# Substitutions in an antibody Fv against beta-L-arabinobiosidase

The starting design was an antibody Fv that the model could not place reliably on its target, beta-L-arabinobiosidase (HypBA2) from Bifidobacterium longum subsp. longum. All structures and changes in binding described here were predicted, and none was measured.

Target sequence, possibly a single domain: TNVDSASKSTTNVAKDADVTGTTYAEKDTNYPAKNAVDGKTVMESFWGTKGSENKTDTLNIKFKDGKQKIDDIRLYFYQSSSSQTISGYAEPANYKLEYQKDDGTWAPIADQVRTPNYAGANYNRIQFTPVETTTIRVTFTPQAGMAVGVKEIEAYNT

Starting design: VH: QVQLVQSGAEVKKPGASVKVSCKAFGYTFTDYYLHWVRQAPGQGLEWVGWINPNSGYTNYAQKFQGRVTMTRDTSISTAYMELSRLRSDDTAVYYCARDYSGYEPYYFDYWGQGTMVTVSS VL: DIQMTQSPSSVSASVGDRVTIACRASQSISSYLNWYQQRPGKAPQLLIYAASSLQSGVPSRFSGSGSGTDFTLTINSLQPEDFATYYCQQSYSTPWTFGGGTKLEIK

A model of the two together, with the target as the first chain:
Amino acid sequence: TNVDSASKSTTNVAKDADVTGTTYAEKDTNYPAKNAVDGKTVMESFWGTKGSENKTDTLNIKFKDGKQKIDDIRLYFYQSSSSQTISGYAEPANYKLEYQKDDGTWAPIADQVRTPNYAGANYNRIQFTPVETTTIRVTFTPQAGMAVGVKEIEAYNT
Amino acid sequence: QVQLVQSGAEVKKPGASVKVSCKAFGYTFTDYYLHWVRQAPGQGLEWVGWINPNSGYTNYAQKFQGRVTMTRDTSISTAYMELSRLRSDDTAVYYCARDYSGYEPYYFDYWGQGTMVTVSS
Amino acid sequence: DIQMTQSPSSVSASVGDRVTIACRASQSISSYLNWYQQRPGKAPQLLIYAASSLQSGVPSRFSGSGSGTDFTLTINSLQPEDFATYYCQQSYSTPWTFGGGTKLEIK
């Protein structure tokens, strides 16, 4: 198929994605995994890992409309401030981006250009050599003593 | 051209400390992680840790936790690795290596020339 | 820690030969596997990242394959400059660990 020409748009294909398979997905009932794909990048609509005993936690994003060509992922982190009641959150120390291949195995997304190059406090844009996939996942390594809050993950074909 | 230039060879006694430097050329120092990898004579490669030069965050292999300190000086594009309480089995060539983008998967696209550290009584 | 096992530890081959080097991880590492070449007295150089992606400037006679626990580096039509030691390295989880190396010698 000619997915390149048909898929180029400003449409966020991760919106309302199936987040089944996300670790620690629903244990904090106020900050479930679905908040990361609800289209809201404002505070307090985020997936939160506070209380997780896992060394890392993984957000799993299966696109609602099936296989998509993507080359642009945007990640928005929640971070706590002294003026807020939601404490203990900061951007991760690091994050991994993977896509699922047709045979069901996972591969790292190659040739990434990250802006910023480190995990930024709020907005992160990751551009890469296009992949065709039904599913991406992101694995977060938290900073020591902190939890990770993901306000939104978006995926585009730009 | 991207280049990593390391400090010269060191000879140390057991119990001492060593500090190896790695100066970066040809790229924006703060945009890429720097890793340290060592190789004992005639042996394979062993990862020691990384530093994010922008934030100063570090991650050390558990084996070195408590004995290694990685720092940087962004004004001169230089990273440092200090290893304390040296023992004879710390004898190795120590390499700095650049992580392509500071993101996973981690891979080391440019390496320094290596710094031989010899620990002998 | 993830243990990486390379085989063989050494191989003798002639210019023009095809050589394969195996690398096995003690647990699944997805495709987070890199290959390096180290010539005597020199620092390692990256050949392959993400199991199968060829680093810029590396000749096409090098290829990588595998996923999960079993990975292969293949060198087609060996050249004189290919006689070196080859290391695999996982970048799935810290500590990053390397295989024991495979020394490729001219015969």

Residues are numbered sequentially along each chain, with the binder's marked VH or VL. Each candidate was compared with the template, the best design up to that point.

## VH tyrosine 57 to glycine; VL threonine 94 to tryptophan and tryptophan 96 to leucine

Predicted binding stayed as poor as before. The substitutions removed a ring from CDR-H2 and shifted aromatic bulk along CDR-L3, but no dependable binding geometry emerged. The starting design remained the template.

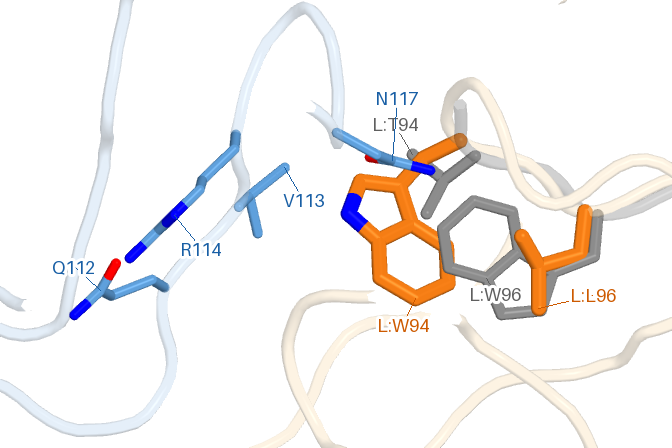
VL threonine 94 to tryptophan and tryptophan 96 to leucine, with old side chains (gray) overlaid on the new pose (side chains orange) near target Gln112, Arg114 and Asn117 (blue). Only one of the repeated predictions is pictured each time, with dashes for its possible hydrogen bonds; the text follows the consensus of the predictions, so the two can differ.

## VH tyrosine 57 to glycine; VL serine 28 to aspartate and serine 31 to arginine

This candidate was no more likely to bind, by the model. With opposite charges added to CDR-L1, the Fv still had no settled position, and the template was unchanged.

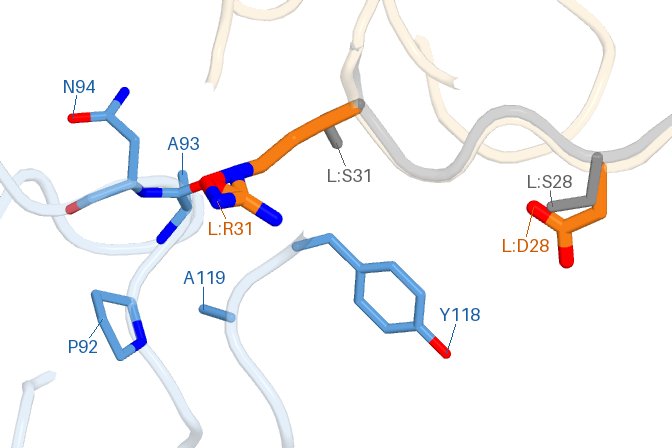
VL serine 28 to aspartate and serine 31 to arginine, overlaid near target Pro92, Asn94 and Tyr118.

## VH tyrosine 57 to glycine and glycine 102 to tyrosine

Predicted affinity remained equally poor. Exchanging a flexible glycine for a ring in CDR-H3, with the reverse in CDR-H2, left the interface undefined. Neither substitution was kept.

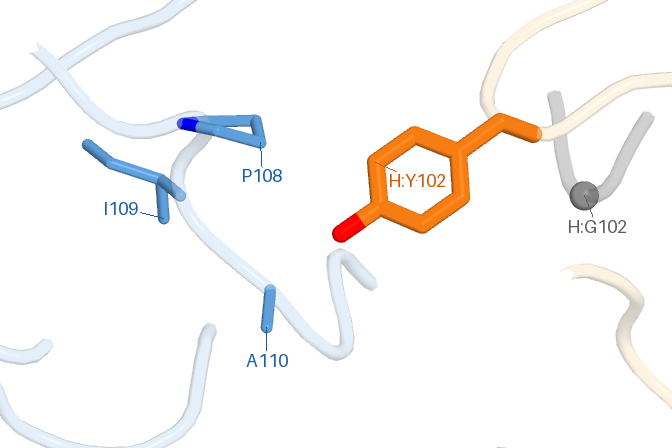
VH glycine 102 to tyrosine, overlaid near target Pro108, Ile109 and Ala110.

## VH tyrosine 57 to aspartate and tyrosine 103 to tryptophan; VL serine 93 to aspartate and threonine 94 to tryptophan

Together, these substitutions were predicted to improve binding, and all four entered the template. Tryptophans offer broad surfaces for burial, and aspartates add negative charge. The placement was still uncertain, however, so no contact could explain the gain.

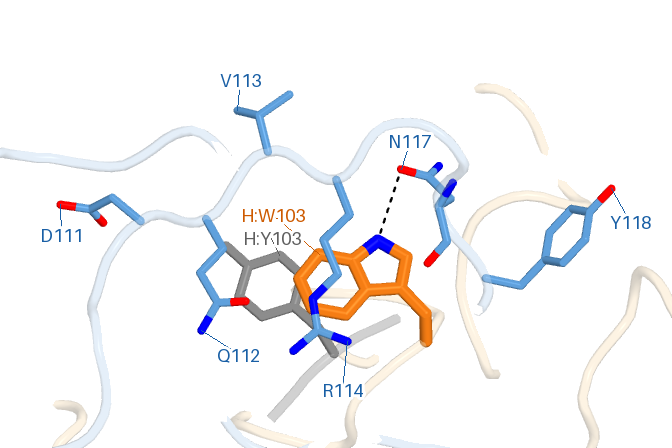
VH tyrosine 103 to tryptophan near target Asp111, Gln112, Arg114 and Asn117.

## VH aspartate 57 to glycine; VL aspartate 93 to serine and tryptophan 94 to threonine

Predicted affinity fell, and the template stood. This candidate kept VH Trp103 while restoring the original CDR-L3. Although no contacts could be trusted, the result suggested that at least one of VH Asp57, VL Asp93 and VL Trp94 had been contributing.

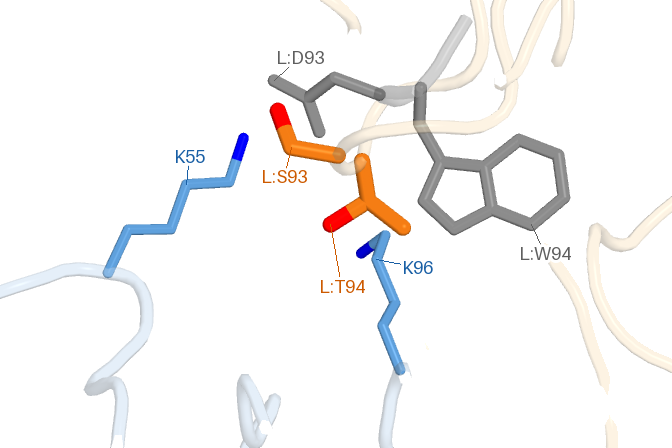
VL aspartate 93 to serine and tryptophan 94 to threonine near target Lys55 and Lys96.

## VH tryptophan 103 to serine and glutamate 104 to glutamine; VL serine 31 to isoleucine

The candidate was predicted to bind more weakly and was dropped. CDR-H3 lost a large ring and a negative charge, while CDR-L1 became more hydrophobic. Without a reliable structure, the cause remained open.

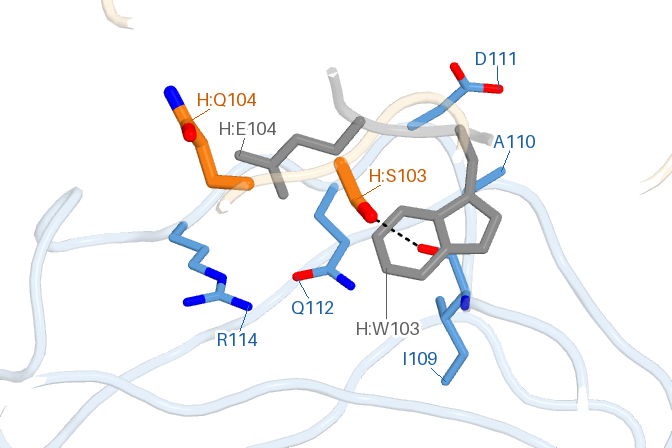
VH tryptophan 103 to serine and glutamate 104 to glutamine, overlaid near target Asp111, Gln112 and Arg114.

## VH serine 55 to threonine and asparagine 59 to isoleucine; VL tryptophan 96 to tyrosine

Predicted affinity rose, and this candidate became the template. The Fv now took a well-defined position on the target's strands and adjoining loops. VH Ile59 only grazed target Thr141, while VH Thr55 and VL Tyr96 made no lasting contact. The benefit may therefore have been indirect, perhaps through the shape of the binding loops.

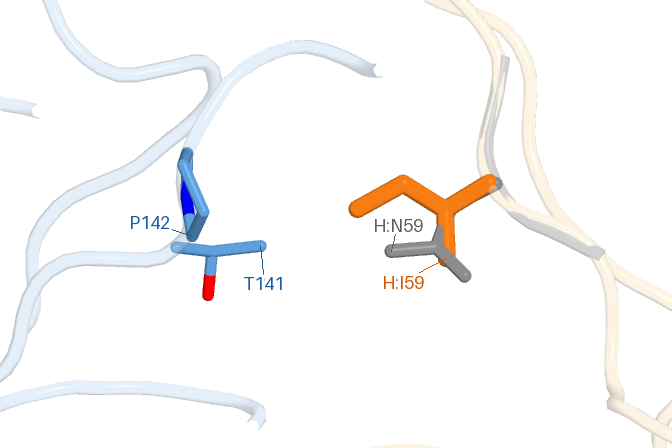
VH asparagine 59 to isoleucine, overlaid near target Thr141 and Pro142.

## VL serine 31 to aspartate

By the model, this substitution probably impaired binding, and it was not kept. VL Ser31 in CDR-L1 had brushed target Trp106 and Pro108, whereas the aspartate rested against Pro108. A carboxylate beside that nonpolar ring may have lost water without gaining a partner. Despite some new contacts elsewhere, VH Trp103 also parted from target Arg114 and Asn117, and VH Tyr106 from target Pro108.

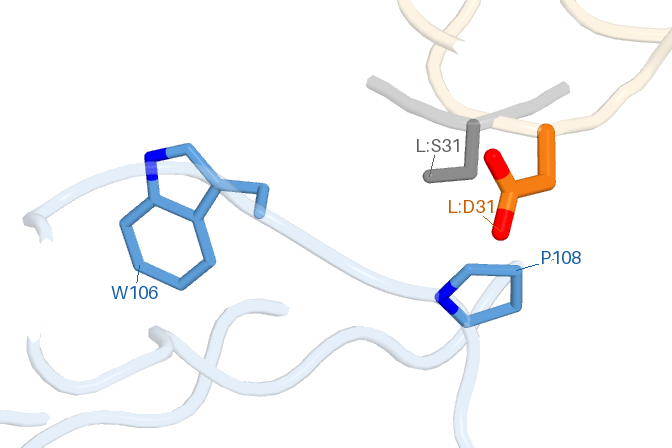
VL serine 31 to aspartate near target Trp106 and Pro108.

## VH glutamate 104 to tryptophan; VL tryptophan 94 to glutamate

Predicted affinity fell sharply, so the template was retained. VH Glu104 had lain against target Lys96, hydrogen-bonded to Gln112 and formed a salt bridge with Arg114. VL Trp94 had held target Lys55 through packing and a backbone hydrogen bond. After the swap, the Fv could no longer be placed reliably. Removing an acid from between two basic residues was a plausible cause, though losing the VL ring could also have mattered.

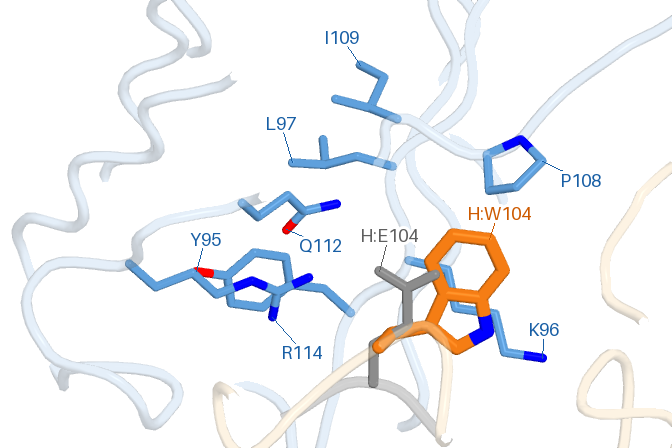
VH glutamate 104 to tryptophan near target Lys96, Gln112 and Arg114.

## VH threonine 55 to arginine and tyrosine 100 to arginine

This candidate was predicted to bind far more tightly, and both arginines were carried forward. Where VH Thr55 had made no stable contact, Arg55 reached from CDR-H2 to form a salt bridge with target Glu91. It also lay along target Gln143 and hydrogen-bonded to the backbone of target Pro92 and Ala119.

Arginine's length and hydrogen-bond donors suit a site offering an acid and backbone carbonyls. VH position 100 had no steady target partner before or after, making Arg55 the likelier contributor, although neither was tested alone.

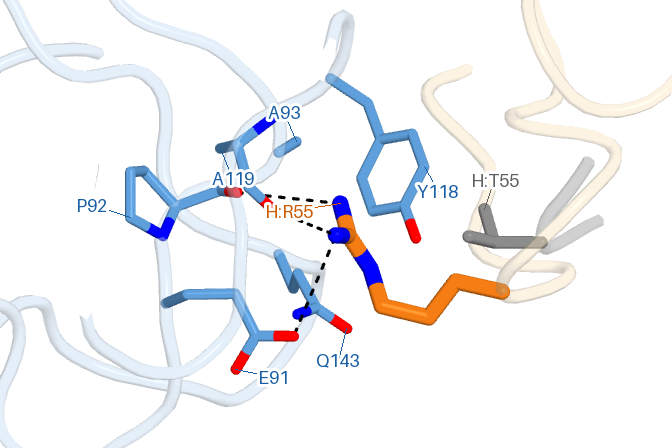
VH threonine 55 to arginine near target Glu91, Pro92, Ala119 and Gln143.

## VL alanine 50 to tyrosine and tryptophan 94 to tyrosine

The pair was predicted to impair binding and was set aside. VL Tyr50 in CDR-L2 met target Pro108 and Ala110, which alanine had not engaged, and VL Tyr94 preserved the contacts with target Lys55 and Thr141. VL Tyr92 lost its packing against target Lys96 and VH Trp103 changed partners, but the contacts did not clearly explain the decline.

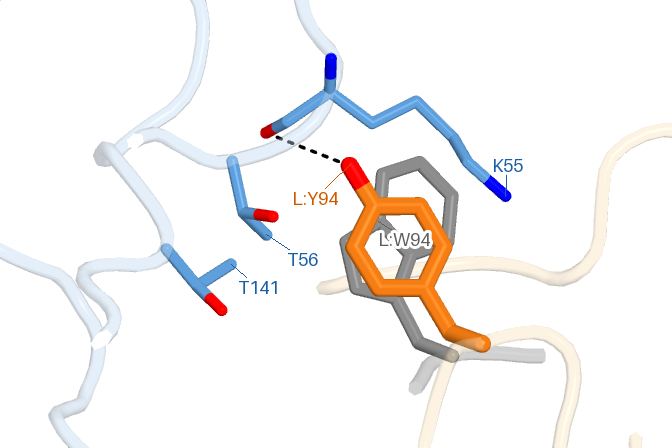
VL tryptophan 94 to tyrosine near target Lys55, Thr56 and Thr141.

## VH asparagine 54 to histidine

Predicted affinity was about the same, so asparagine stayed. Both residues at this CDR-H2 position hydrogen-bonded to target Tyr118 and sat against it, suggesting that one polar side chain simply stood in for the other.

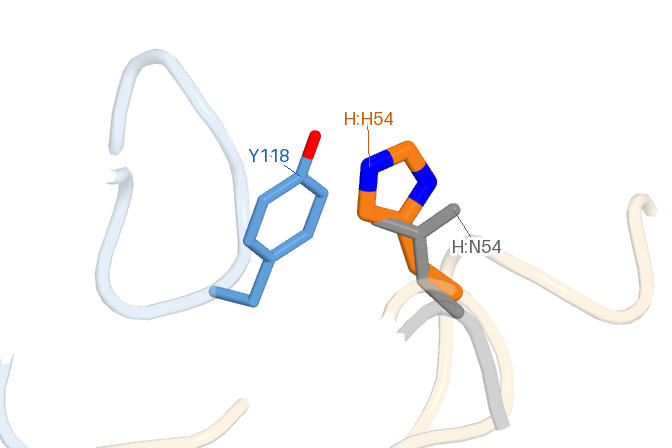
VH asparagine 54 to histidine beside target Tyr118.

## VH tryptophan 103 to tyrosine

Restoring the original tyrosine made little difference to predicted binding, and the template kept tryptophan. The smaller CDR-H3 ring held on to target Gln112 but gave up Asp111, while VH Tyr33 and Ser101 gained hydrogen bonds to the target backbone. Either aromatic residue appeared adequate here.

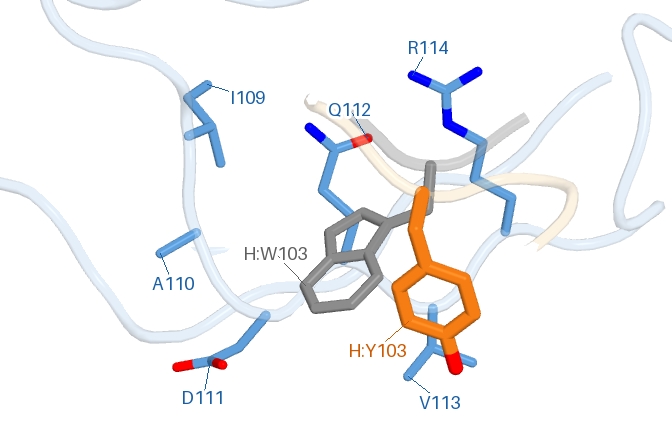
VH tryptophan 103 to tyrosine near target Asp111, Gln112 and Arg114.

## VH asparagine 54 to histidine; VL alanine 50 to tyrosine and tryptophan 94 to tyrosine

By the model, this combination was about as likely to bind as the template, and it was not adopted. VH His54 and VL Tyr94 kept their predecessors' partners. VL Tyr50 again met target Pro108 and Ala110, now adding a hydrogen bond to the backbone of Ile109. The VL pair had been unfavorable without the histidine, so its effect seemed to depend on context.

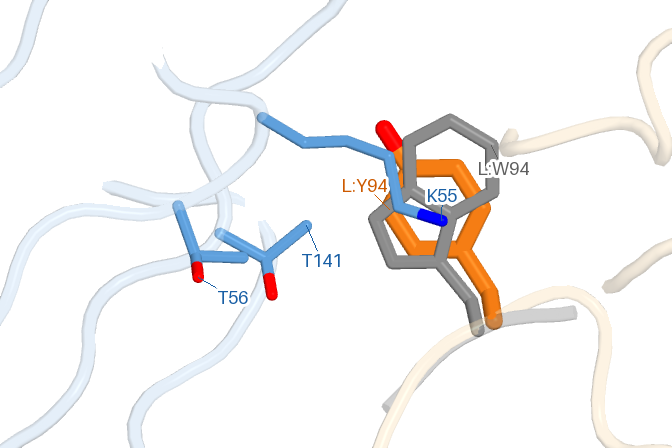
VL tryptophan 94 to tyrosine beside target Lys55, Thr56 and Thr141.

## VH tryptophan 50 to tyrosine, asparagine 54 to tryptophan and serine 101 to valine

Tighter binding was predicted, and all three joined the template. VH Tyr50 hydrogen-bonded to target Asn94, where tryptophan had only made packing contact, although VH Tyr106 lost its hold on that residue. VH Val101 had no persistent contact, whereas serine had skimmed target Asn117.

VH Trp54 lay against target Tyr118 without asparagine's hydrogen bond, and the backbone of VH Thr30, Asp31 and Tyr32 gained bonds to that tyrosine. The larger ring may have helped seat it against CDR-H1, but the gain could not be assigned to one substitution.

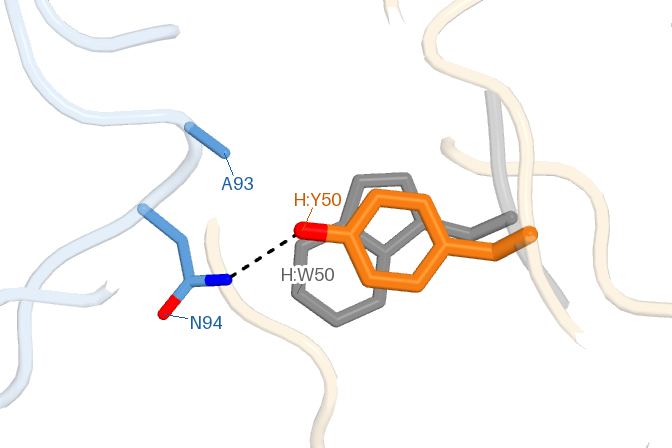
VH tryptophan 50 to tyrosine near target Ala93 and Asn94.

## VH tyrosine 32 to valine

Predicted affinity held roughly steady, and the template did not change. This CDR-H1 position bonded to target Tyr118 through its backbone, as valine still did, which probably explained why the ring was dispensable.

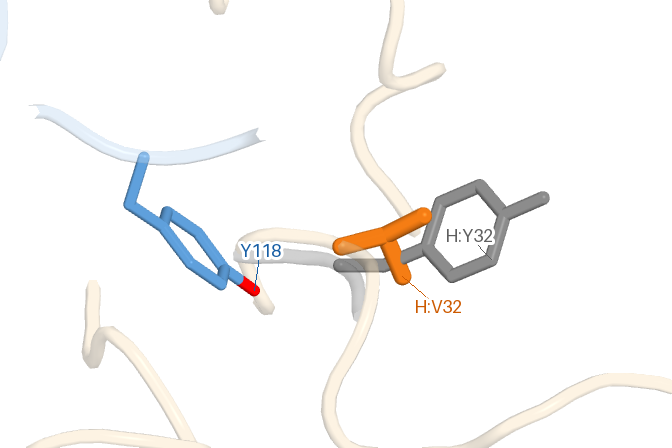
VH tyrosine 32 to valine beside target Tyr118.

## VH tyrosine 32 to alanine; VL tryptophan 94 to glutamine

The model rated this candidate less likely to bind, and it was discarded. Unlike valine, VH Ala32 lost the backbone bond to target Tyr118, as did neighboring VH Asp31. VL Gln94 kept its backbone bond to target Lys55 but no longer lay against it. Alanine may have supported CDR-H1 too little, or the lysine may have needed an aromatic face beside it.

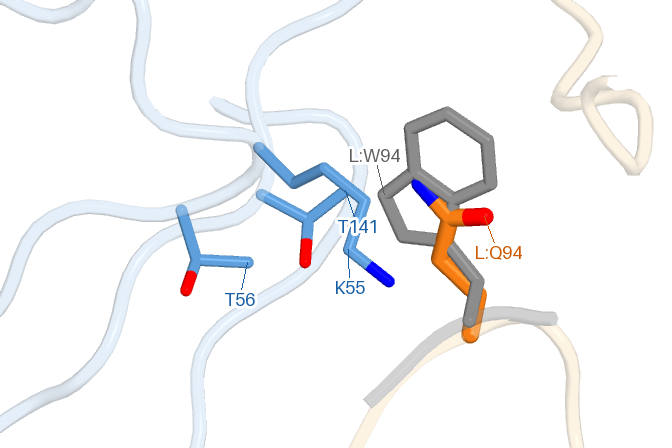
VL tryptophan 94 to glutamine near target Lys55, Thr56 and Thr141.

## The final design and what the target favored

The best design was the template that gained VH Tyr50, Trp54 and Val101. It also carried VH Arg55, Asp57, Ile59, Arg100 and Trp103, with VL Asp93, Trp94 and Tyr96. Its interface was modelled with confidence, and it was predicted to bind far more tightly than the starting design.

Final design: VH: QVQLVQSGAEVKKPGASVKVSCKAFGYTFTDYYLHWVRQAPGQGLEWVGYINPWRGDTIYAQKFQGRVTMTRDTSISTAYMELSRLRSDDTAVYYCARDRVGWEPYYFDYWGQGTMVTVSS VL: DIQMTQSPSSVSASVGDRVTIACRASQSISSYLNWYQQRPGKAPQLLIYAASSLQSGVPSRFSGSGSGTDFTLTINSLQPEDFATYYCQQSYDWPYTFGGGTKLEIK

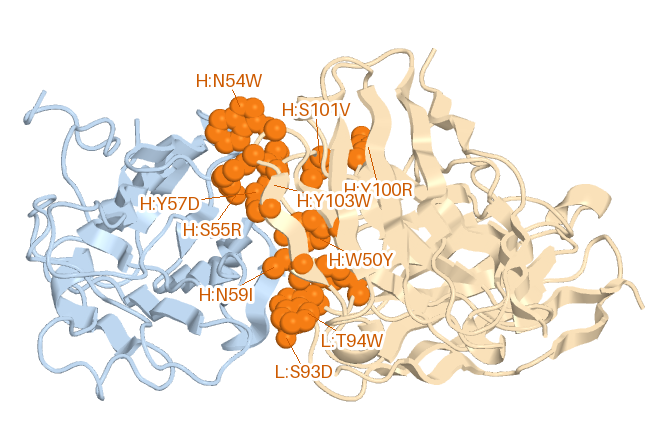
The final complex, with the target pale blue, the binder pale orange and side chains that differ from the start as orange spheres.

The predictions favored complementary charges at two sites: arginine at VH 55 for target Glu91, and glutamate at VH 104 for target Lys96 and Arg114. They also favored surrounding target Tyr118 with VH Trp54, VH Tyr33 and the CDR-H1 backbone, while VH Tyr50 offered target Asn94 a hydrogen bond. Tryptophan or tyrosine suited VH 103 beside target Gln112, and tryptophan was the safest choice at VL 94 beside target Lys55. Most of these preferences were inferred from grouped substitutions.

The predictions argued against combinations that removed the VH 104 acid, stripped the ring from VH 103 or VL 94, or shrank VH 32 to alanine. They probably also disfavored aspartate at VL 31, next to the target's nonpolar Pro108.